The target is acyl-CoA thioesterase 7 from the fish group Clupeocephala, possibly just one domain of it. The site combines an exposed β-strand edge, the helix beside it and some nearby loops.

Target sequence: QAPSSLRLLLSPLSLRLHRVTMKLMDEVAGIVAARHCKTNIVTASVDAINFHRKIKKGCVITVSGRMTFTSNKSIEIEVFVDADPLVEAEKGKYRAVTAFFTYISLDKENKPLLVPPLKVSEEEQKRFEEGKARYLQNKAKRLADKECQQ

Starting 85-residue minibinder: MAEELVLAALRKALEKAGKDKAMIFETPMGPMFAYIEGDILNLVVPLDEEAFRELKKELKKLKPNREMPLSEVEKILKKFIKRFR

The predicted pose of the binder on its target:
């Protein structure tokens, strides 16, 4: 008899559920980015992926996205997935996945365009500064990696 | 491919929707439910095949691409979730 844990590791359902969830997150984030930029956009990176809890079979998920930060040529979208296990009402809704998606705005020749600046209210300032920190950290890591490869 | 058609339909519908509004989209994979609350876009997807069919039955009773207030969204979600509790 094959161990149950081995079957779970090789289960096509687990792989499909993960892939579908990530695809939905990218689609939601892309829509948010496209509504802001009003151009073609392309996914540049996915960062700070946290899998807080497993998504159980039979849940209803809500995939949510909002802008957090813009640079001159990029836009960052916070994406989160909440799951509601319909059968087990007492356990309730929970946050399953969070991540940050970064998109680049492109012209008709696929060259980067300037992104309209995010207008940030006082309530949103902390979220914006955290996004700026992530942006600068990633930029610094790319520069350090290039110097190491030289 | 089918994913590109779904994305295009979602973008078209949500670009026309105002903040704090919801829409039901007809897509090749069936009706889909999305809404904007404040600065957050939210897409609701049942992962269970039976639940997905039941949600689609409720959504087919409503006009596609019709904007609705968030209070109506709450009623739809509560009614749907209550049927499985």

Binder strand 3 pairs with the target's backbone at Ile61, Val63 and Gly65, while binder helix 1 lies against target Lys23 and Ile31. All structures and binding changes here are computed, not measured. Each mutant is made from the best binder so far, which I'll call the parent sequence.

## Mutant 1: E15T

Binder Glu15, in helix 1, has no steady target contact. If I had to sum up the prediction for E15T in a word, it'd be neutral. Thr15 makes a backbone hydrogen bond to target Arg35 and the pose shifts, with no net benefit. The parent sequence stays.

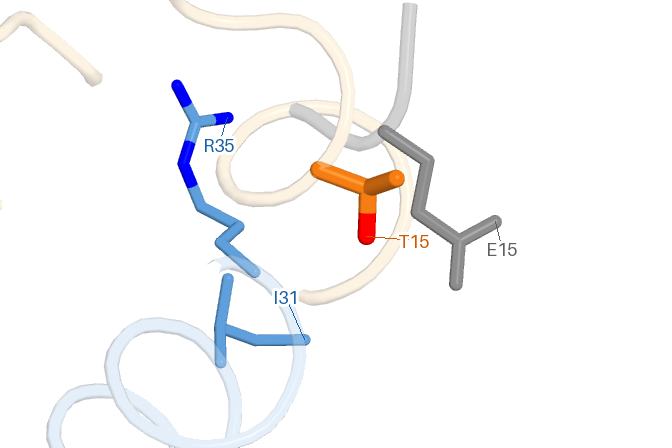
E15T near target Ile31 and Arg35, with the old binder laid onto the new pose: old side chain gray, new one orange, target residues blue. Each close-up shows one of several predicted models, with close polar atoms joined by dashes; some don't hold up in repeat predictions, and the text doesn't count them.

## Mutant 2: M23F+L41V

Binder Met23, in strand 1, has no lasting contact, while Leu41, in strand 3, rests on target Val28, Ile31 and Val32. With M23F+L41V applied, predicted binding is enhanced, and this becomes the parent sequence. Val41 keeps those partners, Phe23 finds none, and binder Arg11 gains a salt bridge to target Glu27. Smaller, strand-favoring valine may seat the binder better, though neither mutation is tested alone.

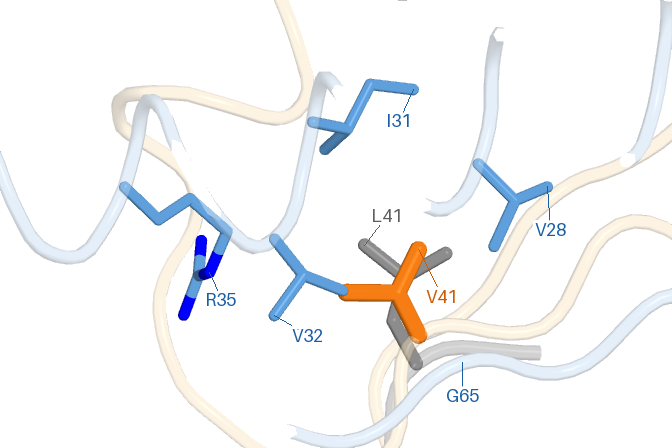
L41V among target Val28, Ile31, Val32 and Gly65.

## Mutant 3: I40M+K82E+R83K

Binder Ile40, in strand 3, touches target Arg66. In the binder's tail, Lys82 hydrogen-bonds to target Ala89 and Arg83 pairs with target Asp84. Taken as a whole, this variant is predicted to bind less tightly than the parent sequence. Met40 adds target Ser64 and Phe80, but both tail positions let go, which may outweigh the extra packing.

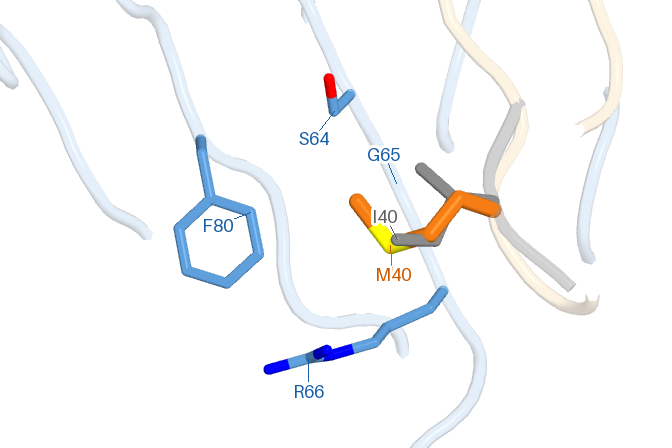
I40M beside target Ser64, Arg66 and Phe80.

## Mutant 4: E3L

Binder Glu3, early in helix 1, only grazes target Lys23. Should the binder carry E3L, its affinity is expected to rise, so the mutation is kept. Leu3 has no stable contact, but binder Leu7 gains target Leu24, binder Phe80 reaches target Val60, and binder Lys82 forms a salt bridge with target Asp82. The benefit looks indirect.

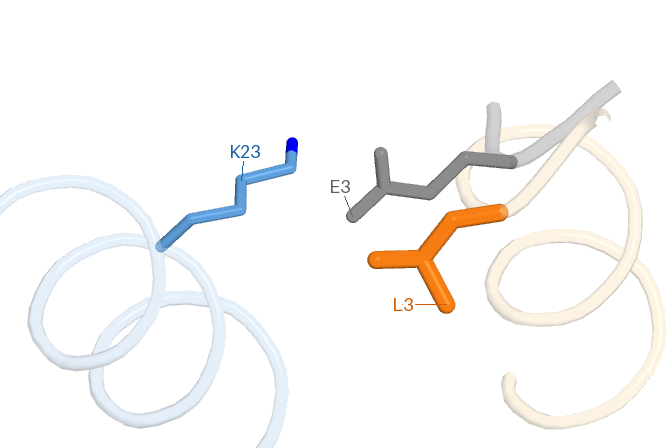
E3L near target Lys23.

## Mutant 5: L7H+G18D+L47M

Binder Leu7 lies on target Leu24 and Glu27. In the binder's loops, Gly18 skims target Arg35 and Leu47 nestles against target Leu17, Cys59 and Ile61. In a word, the predicted result is worse. His7 hydrogen-bonds to Glu27 but leaves Leu24, Asp18 has no partner, and Met47 loses Leu17. Reduced hydrophobic packing is a plausible cause.

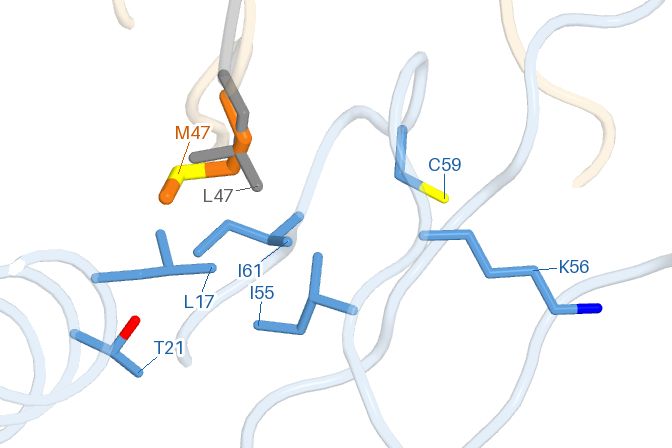
L47M with target Leu17, Cys59 and Ile61.

## Mutant 6: V45I

Binder Val45, in strand 3, touches target Leu24 and pairs with the backbone of target Ile61. With V45I applied, modelled binding is maintained. Ile45 does the same jobs, so an extra methyl group seems tolerated but unhelpful. The parent sequence keeps valine.

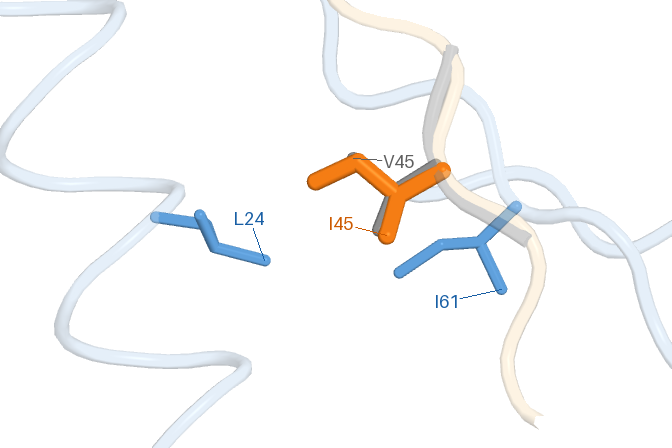
V45I beside target Leu24 and Ile61.

## Mutant 7: V45H+K79W

Here binder Val45, on target Leu24, changes alongside helix 3's Lys79, which has a backbone hydrogen bond to target Lys93. This variant is predicted to bind far less tightly than the parent sequence. His45 retains valine's contacts, Trp79 disengages, and binder Arg11 loses its salt bridge as the pose moves. Polar histidine may suit this greasy spot poorly, but tryptophan could also be responsible.

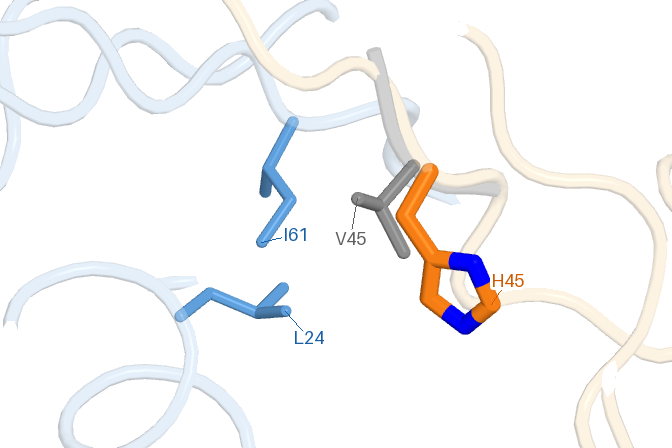
V45H beside target Leu24 and Ile61.

## Mutant 8: E4A+R85V

Binder Glu4, in helix 1, brushes target Lys23, and the terminal Arg85 has no regular partner. Should the binder carry E4A+R85V, its computed affinity holds steady. Neither replacement engages the target, so there is probably little to gain or lose. Neither is kept.

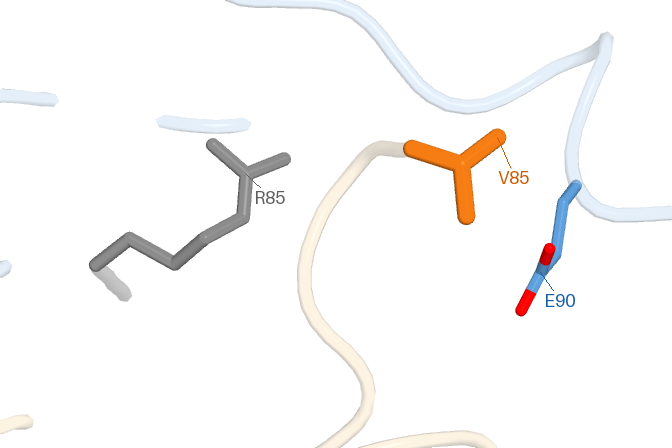
R85V near target Glu90, with the old binder overlaid on the new pose.

## Mutant 9: V41L+R66E+E74K

Binder Val41 sits on target Val28, Ile31 and Val32, while binder Arg66 (loop) and Glu74 (helix 3) lack steady contacts. My one-word summary of the prediction is worse. Leu41 touches the same patch, but the pose shifts, parting binder Phe80 from target Val60 and binder Lys82 from target Asp82. That fits a preference for valine, although the charge reversals may contribute.

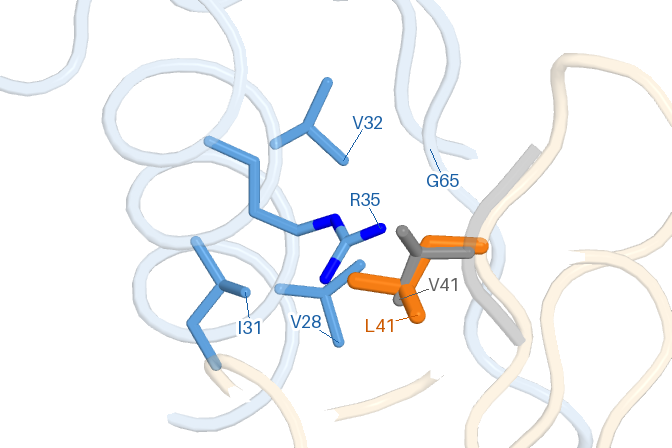
V41L among target Val28, Ile31 and Val32.

## Mutant 10: I36Y+L47M

Binder Ile36, in strand 2, leans on target Arg35, and binder Leu47 on target Leu17, Cys59 and Ile61. With I36Y+L47M applied, binding is expected to be reduced. Tyr36 still meets Arg35, while Met47 again misses Leu17. Branched leucine may fit this hollow better, though tyrosine's effect can't be separated out.

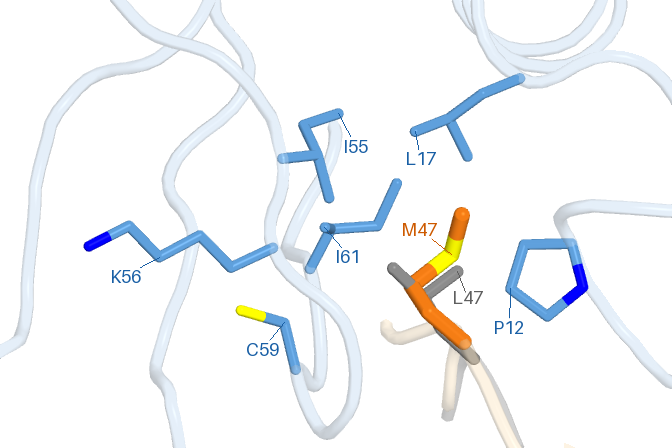
L47M near target Pro12, Leu17, Cys59 and Ile61.

## Mutant 11: D39F

Binder Asp39, in the loop before strand 3, only skirts target Gly65 and Arg66. Taken alone, D39F is predicted to bind less tightly than the parent sequence. Phe39 is just as peripheral, yet the binder moves, and its Leu7 and Arg11 lose contacts with the target helix. Aspartate may support a loop shape that positions the rest.

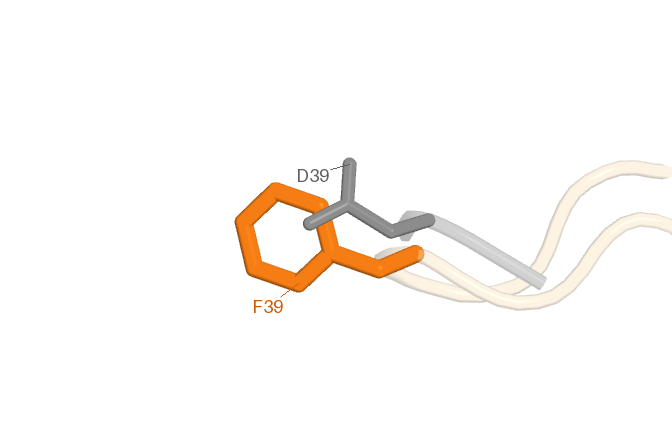
D39F, with no target residue close enough to draw.

## Mutant 12: E15L+I36M+P46A

In the parent sequence, Glu15 touches target Ala34, Ile36 touches target Arg35, and loop residue Pro46 grazes target Cys59 and Val60. Should the binder carry all three mutations, its predicted affinity rises, making this the new parent sequence.

Leu15 covers both Ala34 and Arg35, while Met36 and Ala46 make little or no contact. Binder Val44, Asp48 and Glu50 gain target Thr62, Lys57 and Gly58 respectively, though binder Leu47 leaves target Cys59 and binder Val45 leaves target Leu24. Leucine plausibly suits alanine and arginine's aliphatic stem, and removing proline may relax the loop, but credit can't be assigned.

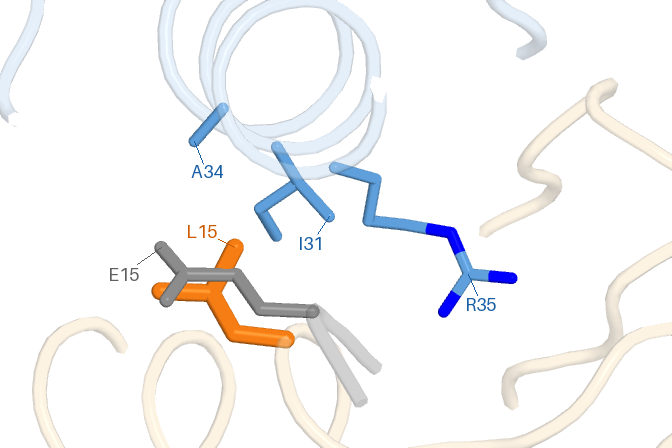
E15L with target Ile31, Ala34 and Arg35.

## Mutant 13: D39G+L47M

Binder Asp39 now rests on target Met67, and binder Leu47 on target Leu17 and Ile61. If I had to sum up this prediction, it'd be much worse. Gly39 loses Met67 and the pose shifts. Met47 keeps both partners and regains a backbone bond to target Cys59, so lost packing there isn't the explanation. Glycine may make its loop too flexible.

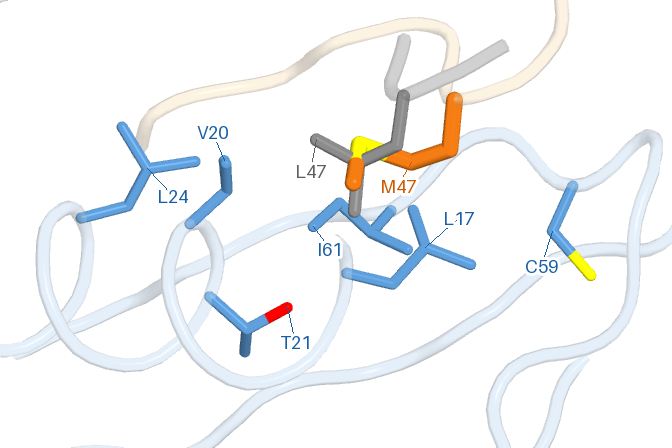
L47M among target Leu17, Val20, Cys59 and Ile61.

## Mutant 14: L14K+K82F

Binder Leu14, in helix 1, contacts target Ile31 and Arg35. Binder Lys82 pairs with target Asp82, close to target Arg95. With L14K+K82F applied, modelled binding is sharply reduced. Neither new residue holds on to the target, so the mutant probably pays for losing both a hydrophobic anchor and a salt bridge.

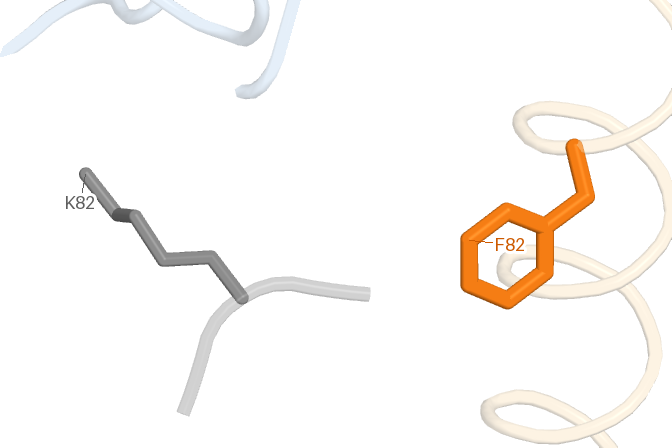
K82F, with the old binder overlaid on the new pose and no target residue near enough to draw.

## Mutant 15: D39N+K82E

Binder Asp39 contacts target Met67, and binder Lys82 bridges to target Asp82. Taken together, these mutations are predicted to leave binding far weaker than the parent sequence's. Asn39 slips off Met67 and Glu82 has no partner. Repulsion from target Asp82 is a reasonable guess, with the loop change possibly adding to it.

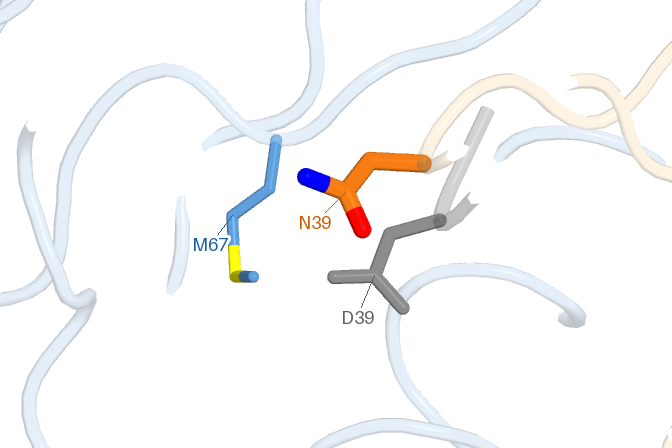
D39N near target Met67.

## Mutant 16: M36L+N42H

Binder Met36 lightly touches target Arg35, and Asn42, in strand 3, hydrogen-bonds to target Ser64. Should the binder carry M36L+N42H, its affinity is expected to fall. Leu36 settles against Arg35 and His42 keeps the bond while adding packing, but binder Lys79 and Lys82 lose their polar links. The local gains may come at the cost of the overall fit.

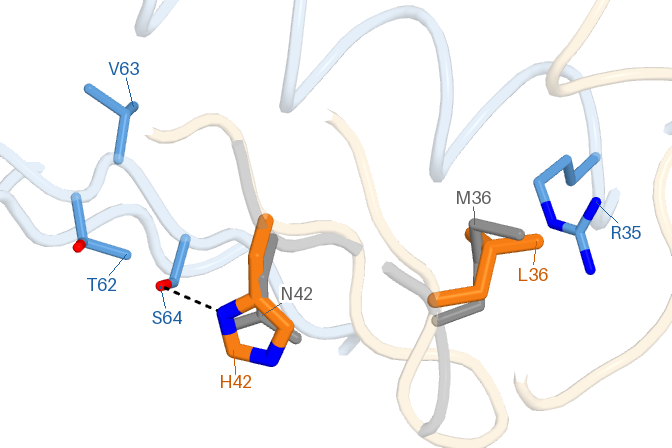
N42H and M36L with target Arg35, Thr62 and Ser64.

## Mutant 17: L15V+V41I+K82R

Binder Leu15 covers target Ala34 and Arg35, Val41 sits on the target's Val28 patch, and Lys82 pairs with target Asp82. The computed verdict, in a word, is worse. Val15 keeps its partners, Ile41 loses Val28, and Arg82 trades the salt bridge for a backbone hydrogen bond to target Asp84. Shape seems to matter even when chemistry is conserved.

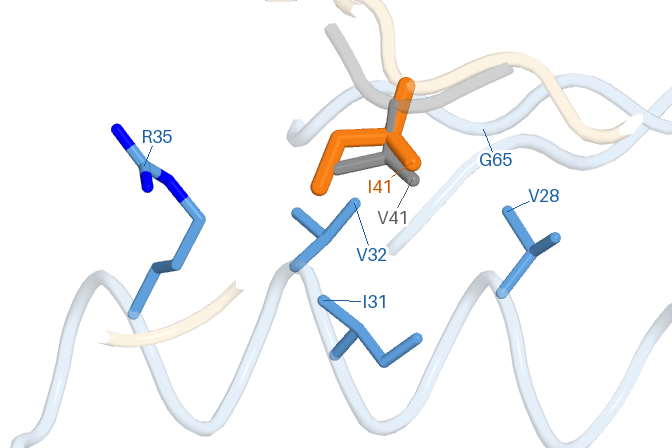
V41I among target Val28, Ile31 and Val32.

## Mutant 18: L15Q+A17I+A51Y

Binder Leu15 lies on target Ala34 and Arg35, and loop residue Ala17 makes a backbone hydrogen bond to that arginine. Ala51, in binder helix 2, fits against target Gly58, Cys59 and Val60. With these mutations applied, predicted binding is greatly reduced. Gln15 swaps packing for a backbone bond, Ile17 hardly reaches Arg35, and Tyr51 retains only Gly58. Tyrosine may be too bulky here, though all three could contribute.

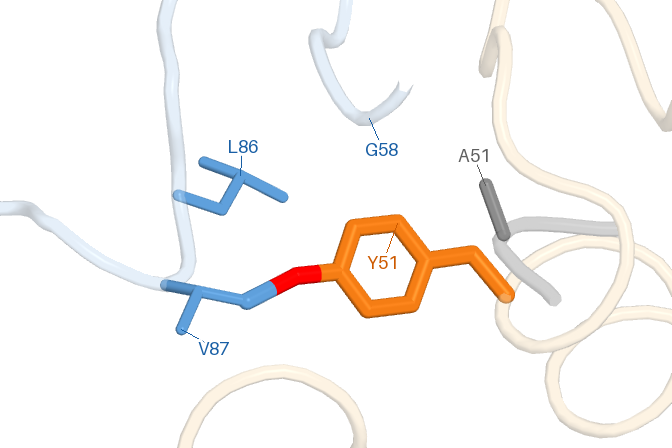
A51Y near target Gly58, Leu86 and Val87, with the old binder overlaid on the new pose.

## Mutant 19: L77V+K82E

Binder Leu77, in helix 3, has no steady target contact, whereas Lys82 has its salt bridge to target Asp82. This variant is expected to bind much less tightly than the parent sequence. Neither replacement engages the target, and the pose moves. Charge reversal is again the likely culprit, although Val77 might disturb the binder's own packing.

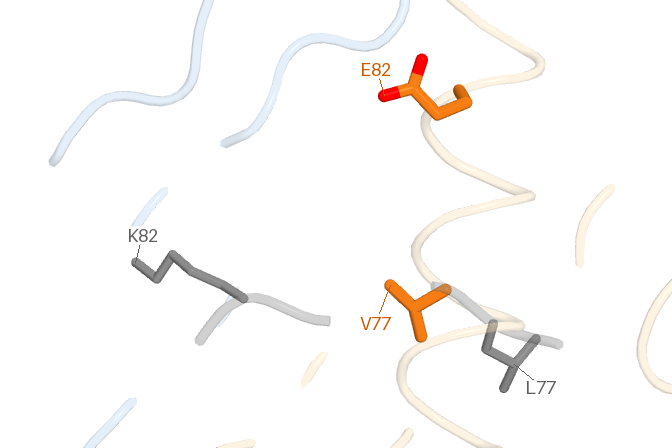
K82E and L77V, with the old binder overlaid on the new pose and no target residue near enough to draw.

## The best design and what the predictions favor

Mutant 12 is the best overall, carrying E3L+E15L+M23F+I36M+L41V+P46A. It is predicted to bind far better than the start, with a confidently modelled interface.

Final sequence: MALELVLAALRKALLKAGKDKAFIFETPMGPMFAYMEGDIVNLVVALDEEAFRELKKELKKLKPNREMPLSEVEKILKKFIKRFR

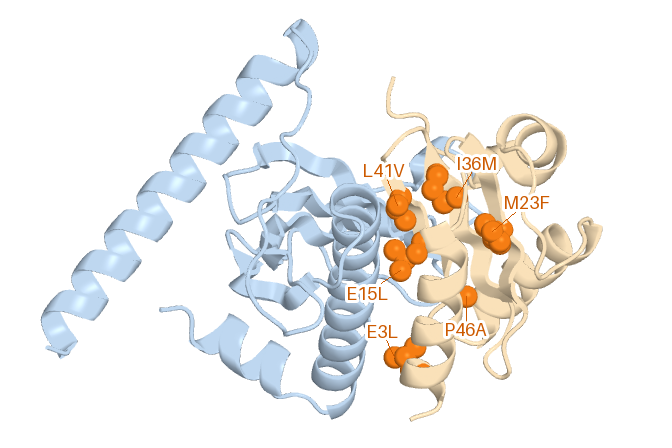
The final complex, with the target pale blue, the binder pale orange and side chains that differ from the start as orange spheres.

The predictions favor a binder that extends the target's sheet, with binder Val41, Leu43 and Val45 pairing to target Gly65, Val63 and Ile61. Compact valine looks best at 41, valine or isoleucine serves at 45, and leucine at 47 covers target Leu17 and Ile61.

Along the target helix, they favor binder leucines at 7, 14 and 15, with binder Glu4 and Arg11 complementing target Lys23 and Glu27. Leucine at binder position 3 appears to help indirectly. Elsewhere, the favored binder keeps aspartate at 39, a small residue at 51, and lysine at 82 facing target Asp82.

The clearest thing to avoid in the binder is phenylalanine at 39, which lowers predicted binding by itself. Replacing Lys82, putting polar residues at the helix's leucine contacts, or using histidine at 42 or 45, methionine at 47 or bulk at 51 also looks unfavorable, though that evidence comes from combined mutations.